Biochemist: How does an antibody grip a surface where charged and amide side chains lie among greasy ones? That is the problem posed by this site on a Nitrospira protein containing a transcriptional coactivator p15 (PC4) C-terminal domain.

The target sequence is: MAPQDKKPKPVTTLRCSGIKASIWKNEGMNGPFYNVTVTRSYKGQDGVWKNSESFGLADLEALLVVAQQAKLWVTERSER

The starting antibody Fv is: VH: QVQLQESGPGLVKPSETLSLTCTVSGFDEDDSYYHWVRQAPGKGLEWLGVIFDSGKTFYNTPFTSRLTISVDTSKNQFSLKLSSVTAADTAVYYCARRDPDFNIHWGQGTLVTVSS VL: EIVLTQSPDFQSVTPKEKVTITCRASQSVKLALHWYQQKPDQSPKLLIKHGSYRASGIPSRFSGSGSGTDFTLTINSLEAEDAATYYCQQYYNRRWTFGQGTKLEIK

Predicted starting complex, target first:
């Protein structure tokens, strides 16, 4: 399977201000497992929304919120 | 744009089961959490419980023996059943939806009176 | 259980004054705290998310601050339409808890 034939999508995206935590589902032998990616969304000078992997001081407060809530989300679906 | 509407009987006799349904319109495929909250006349807000999209529920401790929250995804509905009611269960009952942006969408609330 | 205690329970305030309402949590909720406004016979209305982020459509005279156990809602230059009961609410864990409420009246 070529990667371009199927575009993966997160199962959900949690947002606090401009900080996003995207949650990705993968299938394993013992059931699903989840990975989380965190990005900062901002509006470029061209008016187009973009993502960055760098965070300023003010962004870190929001990062803590989305990371905590993503952990709760994954924990509740993992049922361990 | 998301709207929630509570429905069910406004009057319930003591010892019977209070049963309410929340219909969600404007529902899409995001992962939301569905809550029930009540408010006795002139009193504060009291959280009753939550149902997750997985079907898992968590109830406020005083209600664990009497409360059932369930979901019917084919009808975009979730429901509340509270058994063995007394006058202390008289309240406005709200359904509420928390979305992934942490917005809270409240129903308009429905008054349930427990009276003989 | 995480208990939220608001102060004051009631306040009568002159228009255009600054109002400060506090919410203290029995244990840290980090940033997981919301503020609501509720007018008589209405559903609660979300004002402030995550302790300090104004919800969409909320006037700039409303602001929030704090983290952990101590949170503050501020209404700068109070208007007559702000007469309502205000609640803090935590979502740190799976269960919500609410403060007891603060009723504001206009003199």
């Amino acid at each position: 399977m070529a990667p371009q034939d199927k575009k993966p999508k997160p199962v959900t995206t949690l947002r606090c201000s401009g900080i996003k935590a995207s949650i990705w589902k993968n299938e394993g032998m013992n059931g699903p497992f989840y990975n989380v990616t965190v990005t900062r969304s901002y509006k470029g000078q061209d008016g187009v929304w973009k993502n960055s992997e760098s965070f300023g001081l003010a962004d870190l407060e929001a990062l803590l919120v989305v990371a905590q809530q993503a952990k709760l989300w994954v924990t509740e679906r993992s049922e361990r | 744009q998301v709207q929630l509407q509570e429905s069910g009987p406004g009057l319930v006799k003591p010892s019977e089961t209070l049963s309410l349904t929340c219909t969600v319109s404007g529902f899409d495929e995001d992962d939301s959490y569905y809550h029930w909250v009540r408010q006795a006349p002139g009193k504060g807000l009291e959280w009753l419980g939550v149902i997750f999209d997985s079907g898992k529920t968590f109830y406020n401790t005083p209600f664990t023996s009497r409360l059932t929250i369930s979901v019917d995804t084919s009808k975009n509905q979730f429901s509340l059943k509270l058994s063995s009611v007394t006058a202390a269960d008289t309240a406005v009952y709200y359904c509420a939806r928390r979305d992934p942006d942490f917005n809270i969408h409240w129903g308009q609330g429905t008054l349930v009176t427990v009276s003989s | 259980e995480i208990v939220l205690t608001q102060s004051p329970d009631f306040q009568s305030v002159t228009p255009k004054e600054k109002v400060t309402i506090t919410c203290r949590a029995s244990q840290s909720v980090k940033l997981a705290l919301h503020w609501y406004q509720q007018k008589p016979d209405q559903s609660p209305k979300l004002l402030i998310k995550h302790g300090s982020y104004r919800a969409s459509g909320i006037p700039s005279r409303f602001s929030g601050s704090g983290s952990g156990t101590d949170f503050t809602l501020t209404i700068n230059s109070l208007e007559a339409e702000d007469a309502a009961t205000y609640y803090c609410q935590q979502y740190y864990n799976r269960r919500w808890t609410f403060g007891q409420g603060t009723k504001l009246e206009i003199k």

Structural biologist: Numbering runs sequentially along each chain. Every structure and outcome here is computed, with no experimental confirmation.

Biochemist: Heavy-chain Phe102 rests against target Arg15 and Gln69. Should I prioritize Phe102Tyr?

Structural biologist: No particular reason; predicted binding is about unchanged, so phenylalanine stays. The pose shifts, with tyrosine against target Gln69 and Leu72. A salt bridge to target Arg15 goes and one to Arg77 appears, perhaps an even trade.

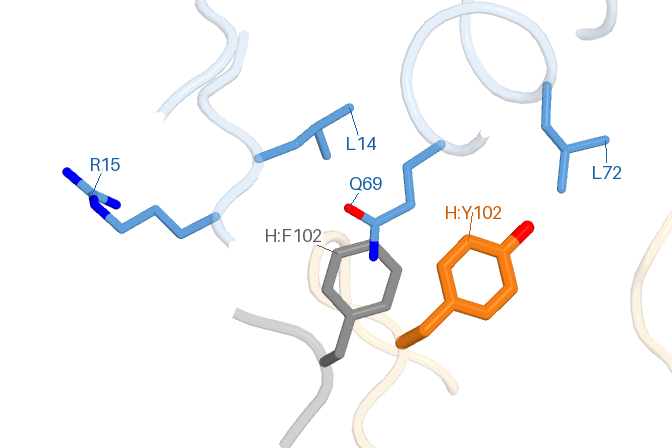
Heavy-chain Phe102Tyr near target Arg15, Gln69 and Leu72, with the old side chain gray, the new one orange and target residues blue. Here and below, any dashes link polar atoms that lie close in one sampled model; the text goes by what most predictions agree on, which may be fewer bonds.

Biochemist: Heavy-chain Phe52 lies against target Glu76. How would a variant with Phe52Leu fare?

Structural biologist: Better, by prediction, and it becomes the running best. Leucine keeps that contact, and heavy-chain Tyr33 gains a hydrogen bond to the same glutamate, although polar links to target Arg77 and Gln69 are lost. The smaller side chain may let its neighbors settle.

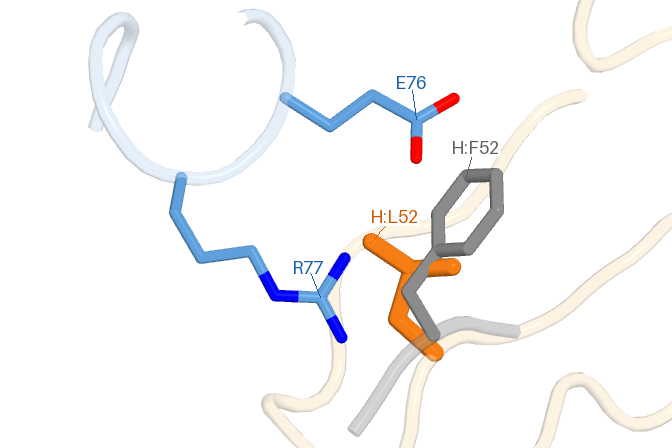
Heavy-chain Phe52Leu beside target Glu76 and Arg77.

Biochemist: Heavy-chain Asp101 forms a salt bridge with target Arg15, heavy-chain Phe102 meets target Gln69, and light-chain Tyr91 grazes target Val65 and Gln69. Does heavy-chain Asp101Tyr + heavy-chain Phe102Tyr + light-chain Tyr91Leu tighten or loosen binding?

Structural biologist: Predicted binding loosens greatly, and the edits are dropped. No reliable pose emerges. Losing the charge pair could matter, but no single edit can be blamed.

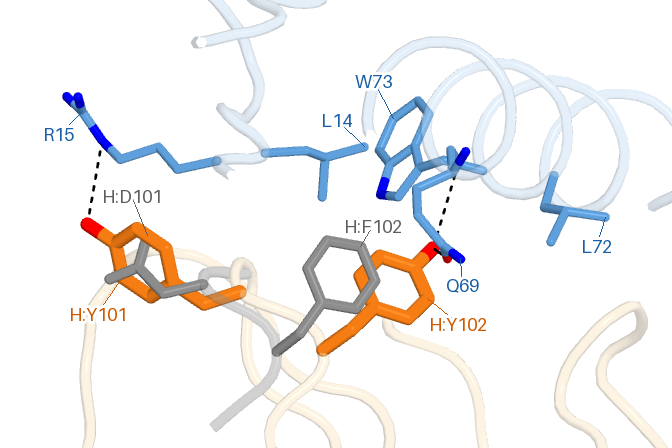
Heavy-chain Asp101Tyr + Phe102Tyr near target Arg15, Gln69 and Trp73.

Biochemist: Light-chain Arg94 leans on target Glu76. Is Arg94Tyr worth prioritizing?

Structural biologist: No; predicted binding falls. Tyrosine sits against target Leu72 instead, while the heavy chain loses hydrogen bonds to target Glu76 and Arg77 and its salt bridge to Glu79. Despite gains elsewhere, the ring may unsettle this polar cluster.

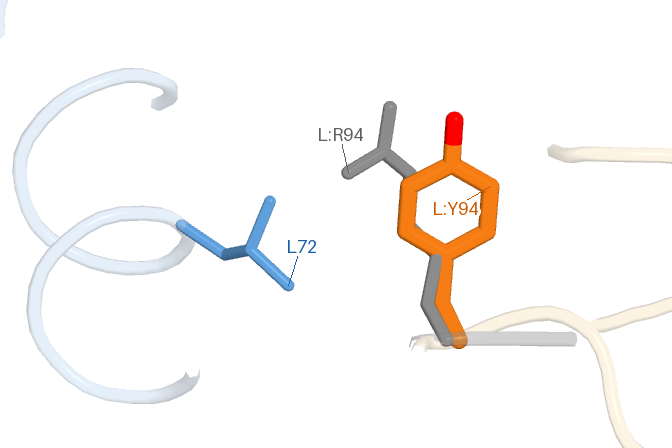
Light-chain Arg94Tyr near target Leu72, with the old binder overlaid on the new pose.

Biochemist: Light-chain His50 touches target Cys16. How would His50Met compare with the running best?

Structural biologist: It is predicted to do worse, so histidine stays. Methionine touches the same cysteine, and the contacts don't explain the decline.

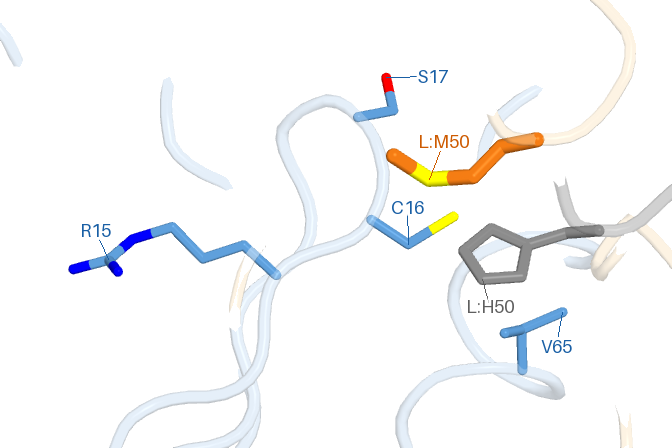
Light-chain His50Met near target Cys16, Ser17 and Val65.

Biochemist: Heavy-chain Lys56 pairs its charge with target Glu79. Is binding tighter or looser with Lys56Arg?

Structural biologist: Seemingly neither, as modelled, and lysine is kept. Arginine hydrogen-bonds to the backbone of target Glu76 instead, so one polar interaction may stand in for another.

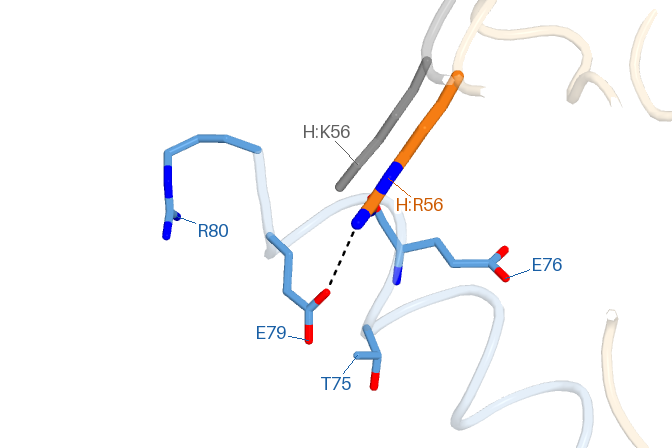
Heavy-chain Lys56Arg near target Glu76 and Glu79.

Biochemist: Heavy-chain Tyr33 hydrogen-bonds to target Glu76 and Arg77, heavy-chain Arg98 brushes target Gln69, and light-chain Val29 has no stable contact. Should I prioritize heavy-chain Tyr33Met + heavy-chain Arg98His + light-chain Val29Ile?

Structural biologist: No particular reason; computed binding is similar, and the running best stands. None of the new residues holds the target steadily. Gains elsewhere, including a salt bridge from heavy-chain Asp53 to target Arg77, may offset the lost bonds.

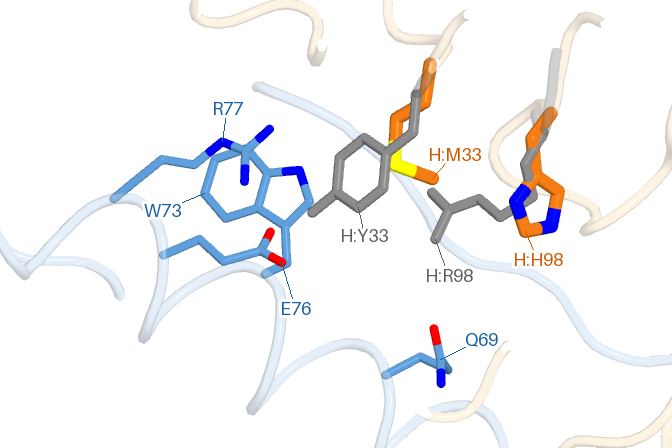
Heavy-chain Tyr33Met + Arg98His near target Gln69, Glu76 and Arg77.

Biochemist: Given that arginine's glancing contact with target Gln69, how would heavy-chain Arg98Val fare alone?

Structural biologist: On par, by prediction, so it isn't adopted. Valine makes no lasting contact, while light-chain Arg94 picks up target Gln69 and Leu72. The heavy-chain arginine seems dispensable.

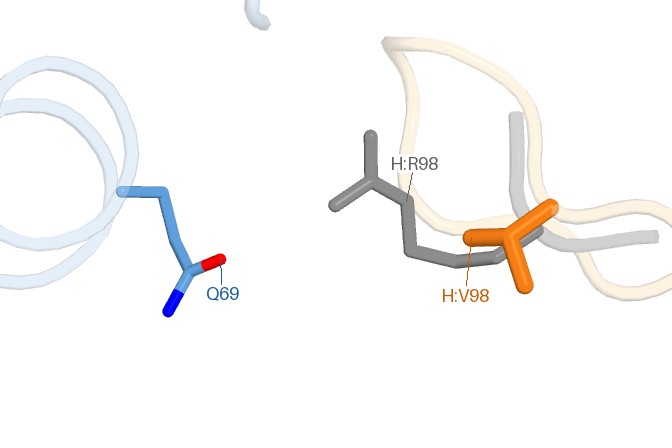
Heavy-chain Arg98Val near target Gln69.

Biochemist: Does heavy-chain Tyr33Trp, replacing the hydrogen-bond partner of target Glu76 and Arg77, tighten or loosen binding?

Structural biologist: It loosens predicted binding sharply, leaving no trustworthy pose, so tyrosine stays. Since methionine is tolerated there alongside other edits, tryptophan's bulk is a likelier cause than the missing hydroxyl.

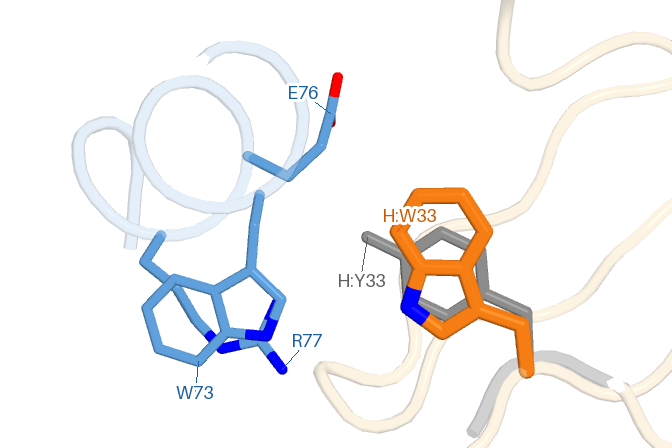
Heavy-chain Tyr33Trp near target Trp73, Glu76 and Arg77.

Biochemist: Light-chain Tyr91 skims target Val65 and Gln69. Should Tyr91Gly be a priority?

Structural biologist: No; predicted binding falls steeply, and the binder can't be placed with confidence. Glycine removes the side chain and frees the backbone, so the loop may lose support that its sparse target contacts don't reveal.

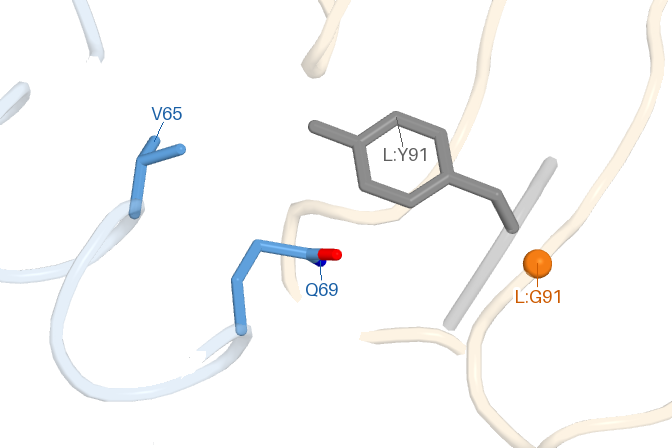
Light-chain Tyr91Gly near target Val65 and Gln69.

Biochemist: Light-chain Val29 doesn't consistently reach the target. How would Val29Leu do?

Structural biologist: It is expected to roughly match the running best, which keeps valine. Leucine just reaches target Gln68, probably too lightly to matter.

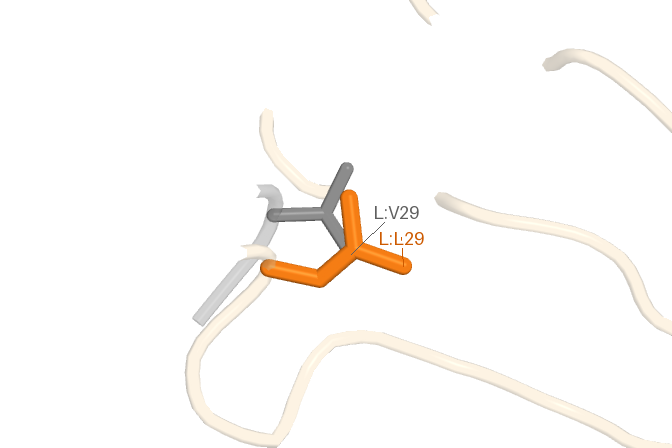
Light-chain Val29Leu, with no target residue close enough to draw.

Biochemist: Back to heavy-chain Phe102, against target Gln69. Tighter or looser with Phe102Ser?

Structural biologist: Looser, as modelled, so it is set aside. Serine only grazes target Arg15. With tyrosine tolerated earlier, this position appears to need the broad surface of a ring.

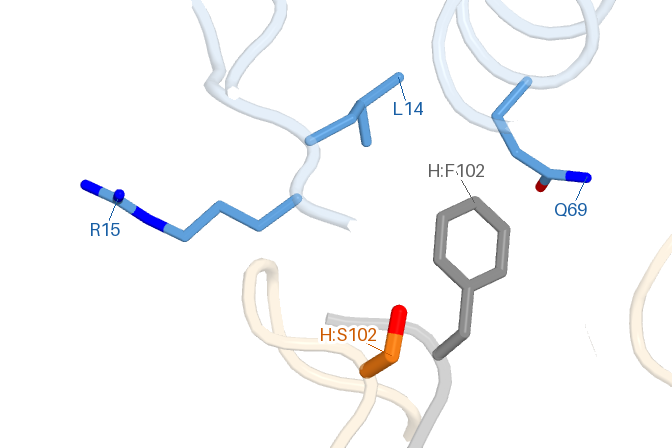
Heavy-chain Phe102Ser near target Leu14, Arg15 and Gln69.

Biochemist: Light-chain Lys30 has no regular partner on the target. Should I prioritize Lys30Leu?

Structural biologist: Yes; predicted binding rises, and it joins heavy-chain Phe52Leu in the running best. Leucine nestles against target Glu61, Leu64 and Val65, plausibly burying nonpolar helix surface that lysine leaves exposed. The light chain also gains hydrogen bonds to target Glu61 and Gln68.

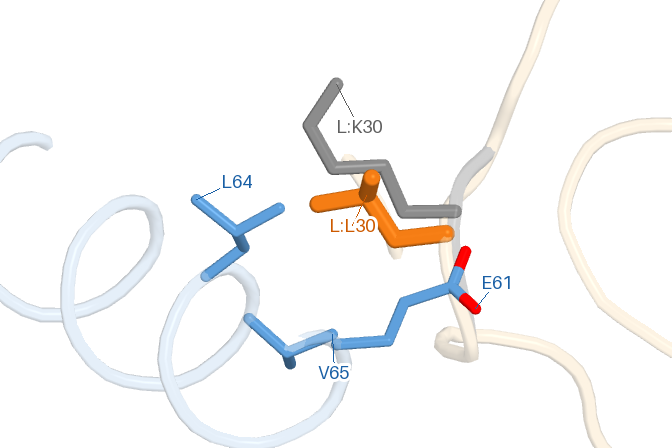
Light-chain Lys30Leu near target Glu61, Leu64 and Val65, with the old binder overlaid on the new pose.

Biochemist: Light-chain Arg94 now hydrogen-bonds to target Gln69, lies along Leu72 and Glu76, and forms a salt bridge with that glutamate. How would Arg94Ile fare?

Structural biologist: Far worse, by prediction, so the running best holds. Isoleucine touches target Glu76 but offers it no polar partner. The pose shifts, and heavy-chain Pro100 and Asp101 lose their backbone hydrogen bond and salt bridge to target Arg15. As with tyrosine, a bulky, largely nonpolar group seems ill-suited here.

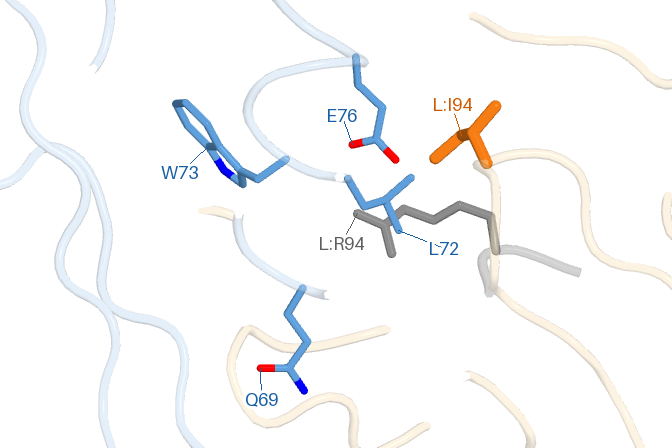
Light-chain Arg94Ile near target Gln69, Leu72 and Glu76.

Biochemist: Light-chain Leu30 covers target Glu61, Leu64 and Val65; light-chain Tyr91 contacts target Gln69, with a backbone hydrogen bond; and light-chain Arg94 holds target Gln69, Leu72 and Glu76. Does Leu30Asn + Tyr91Arg + Arg94Ser tighten or loosen binding?

Structural biologist: It tightens predicted binding, giving a new running best. In the light chain, Asn30 only brushes target Gln68, Arg91 keeps the backbone bond, and Ser94 touches and hydrogen-bonds to target Glu76. Heavy-chain Tyr33 and Lys56 add contacts with that glutamate too. A small polar residue may leave them room, but the edits come together, so none can take the credit.

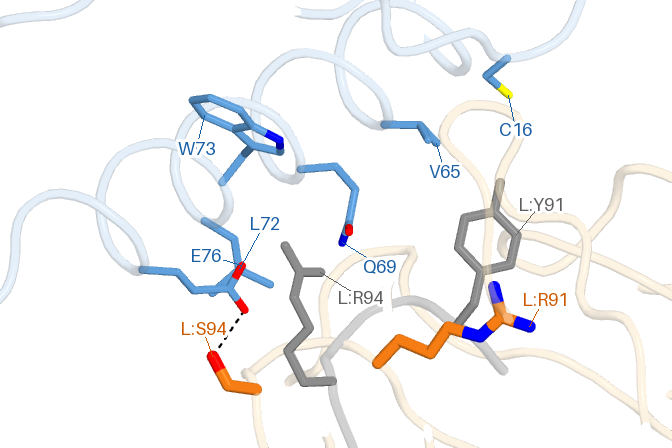
Light-chain Tyr91Arg + Arg94Ser near target Val65, Gln69 and Glu76.

Biochemist: Which variant is best overall?

Structural biologist: That one, with a confidently modelled interface and far better predicted binding than the start. Relative to the start, it carries heavy-chain Phe52Leu and light-chain Lys30Asn + Tyr91Arg + Arg94Ser.

Its sequence is: VH: QVQLQESGPGLVKPSETLSLTCTVSGFDEDDSYYHWVRQAPGKGLEWLGVILDSGKTFYNTPFTSRLTISVDTSKNQFSLKLSSVTAADTAVYYCARRDPDFNIHWGQGTLVTVSS VL: EIVLTQSPDFQSVTPKEKVTITCRASQSVNLALHWYQQKPDQSPKLLIKHGSYRASGIPSRFSGSGSGTDFTLTINSLEAEDAATYYCQQRYNSRWTFGQGTKLEIK

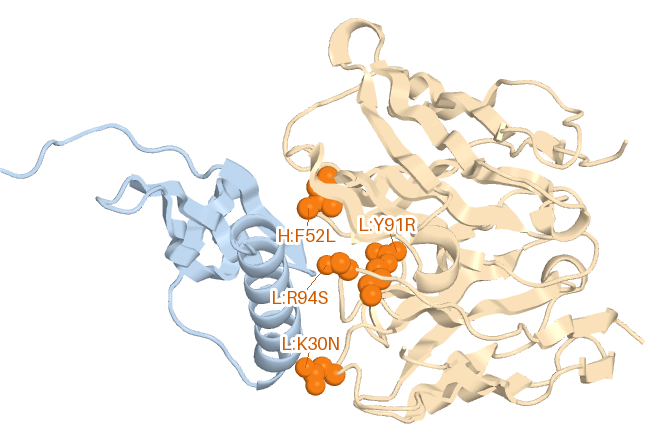
The whole final complex, with the target pale blue, the binder pale orange and side chains that differ from the start as orange spheres.

Biochemist: So what does this target want from a binder?

Structural biologist: The predictions favor polar partners around target Glu76, Arg77 and Glu79, supplied by heavy-chain Asp31, Tyr33 and Lys56 and light-chain Ser94, with leucine preferred over phenylalanine at heavy-chain 52. At the target's strand, they favor a backbone hydrogen bond from heavy-chain Pro100 to target Arg15, and an aromatic ring at heavy-chain 102. Light-chain Leu31, His50 and Tyr53 cover the patch around target Cys16, Glu61 and Val65, while light-chain Arg91 and Tyr92 make backbone hydrogen bonds to target Gln69 and Gln68. Leucine at light-chain 30 helps as a single edit, though the best combination does without it.

The predictions disfavor tryptophan at heavy-chain 33, serine at heavy-chain 102, methionine at light-chain 50, glycine at light-chain 91, and tyrosine or isoleucine at light-chain 94.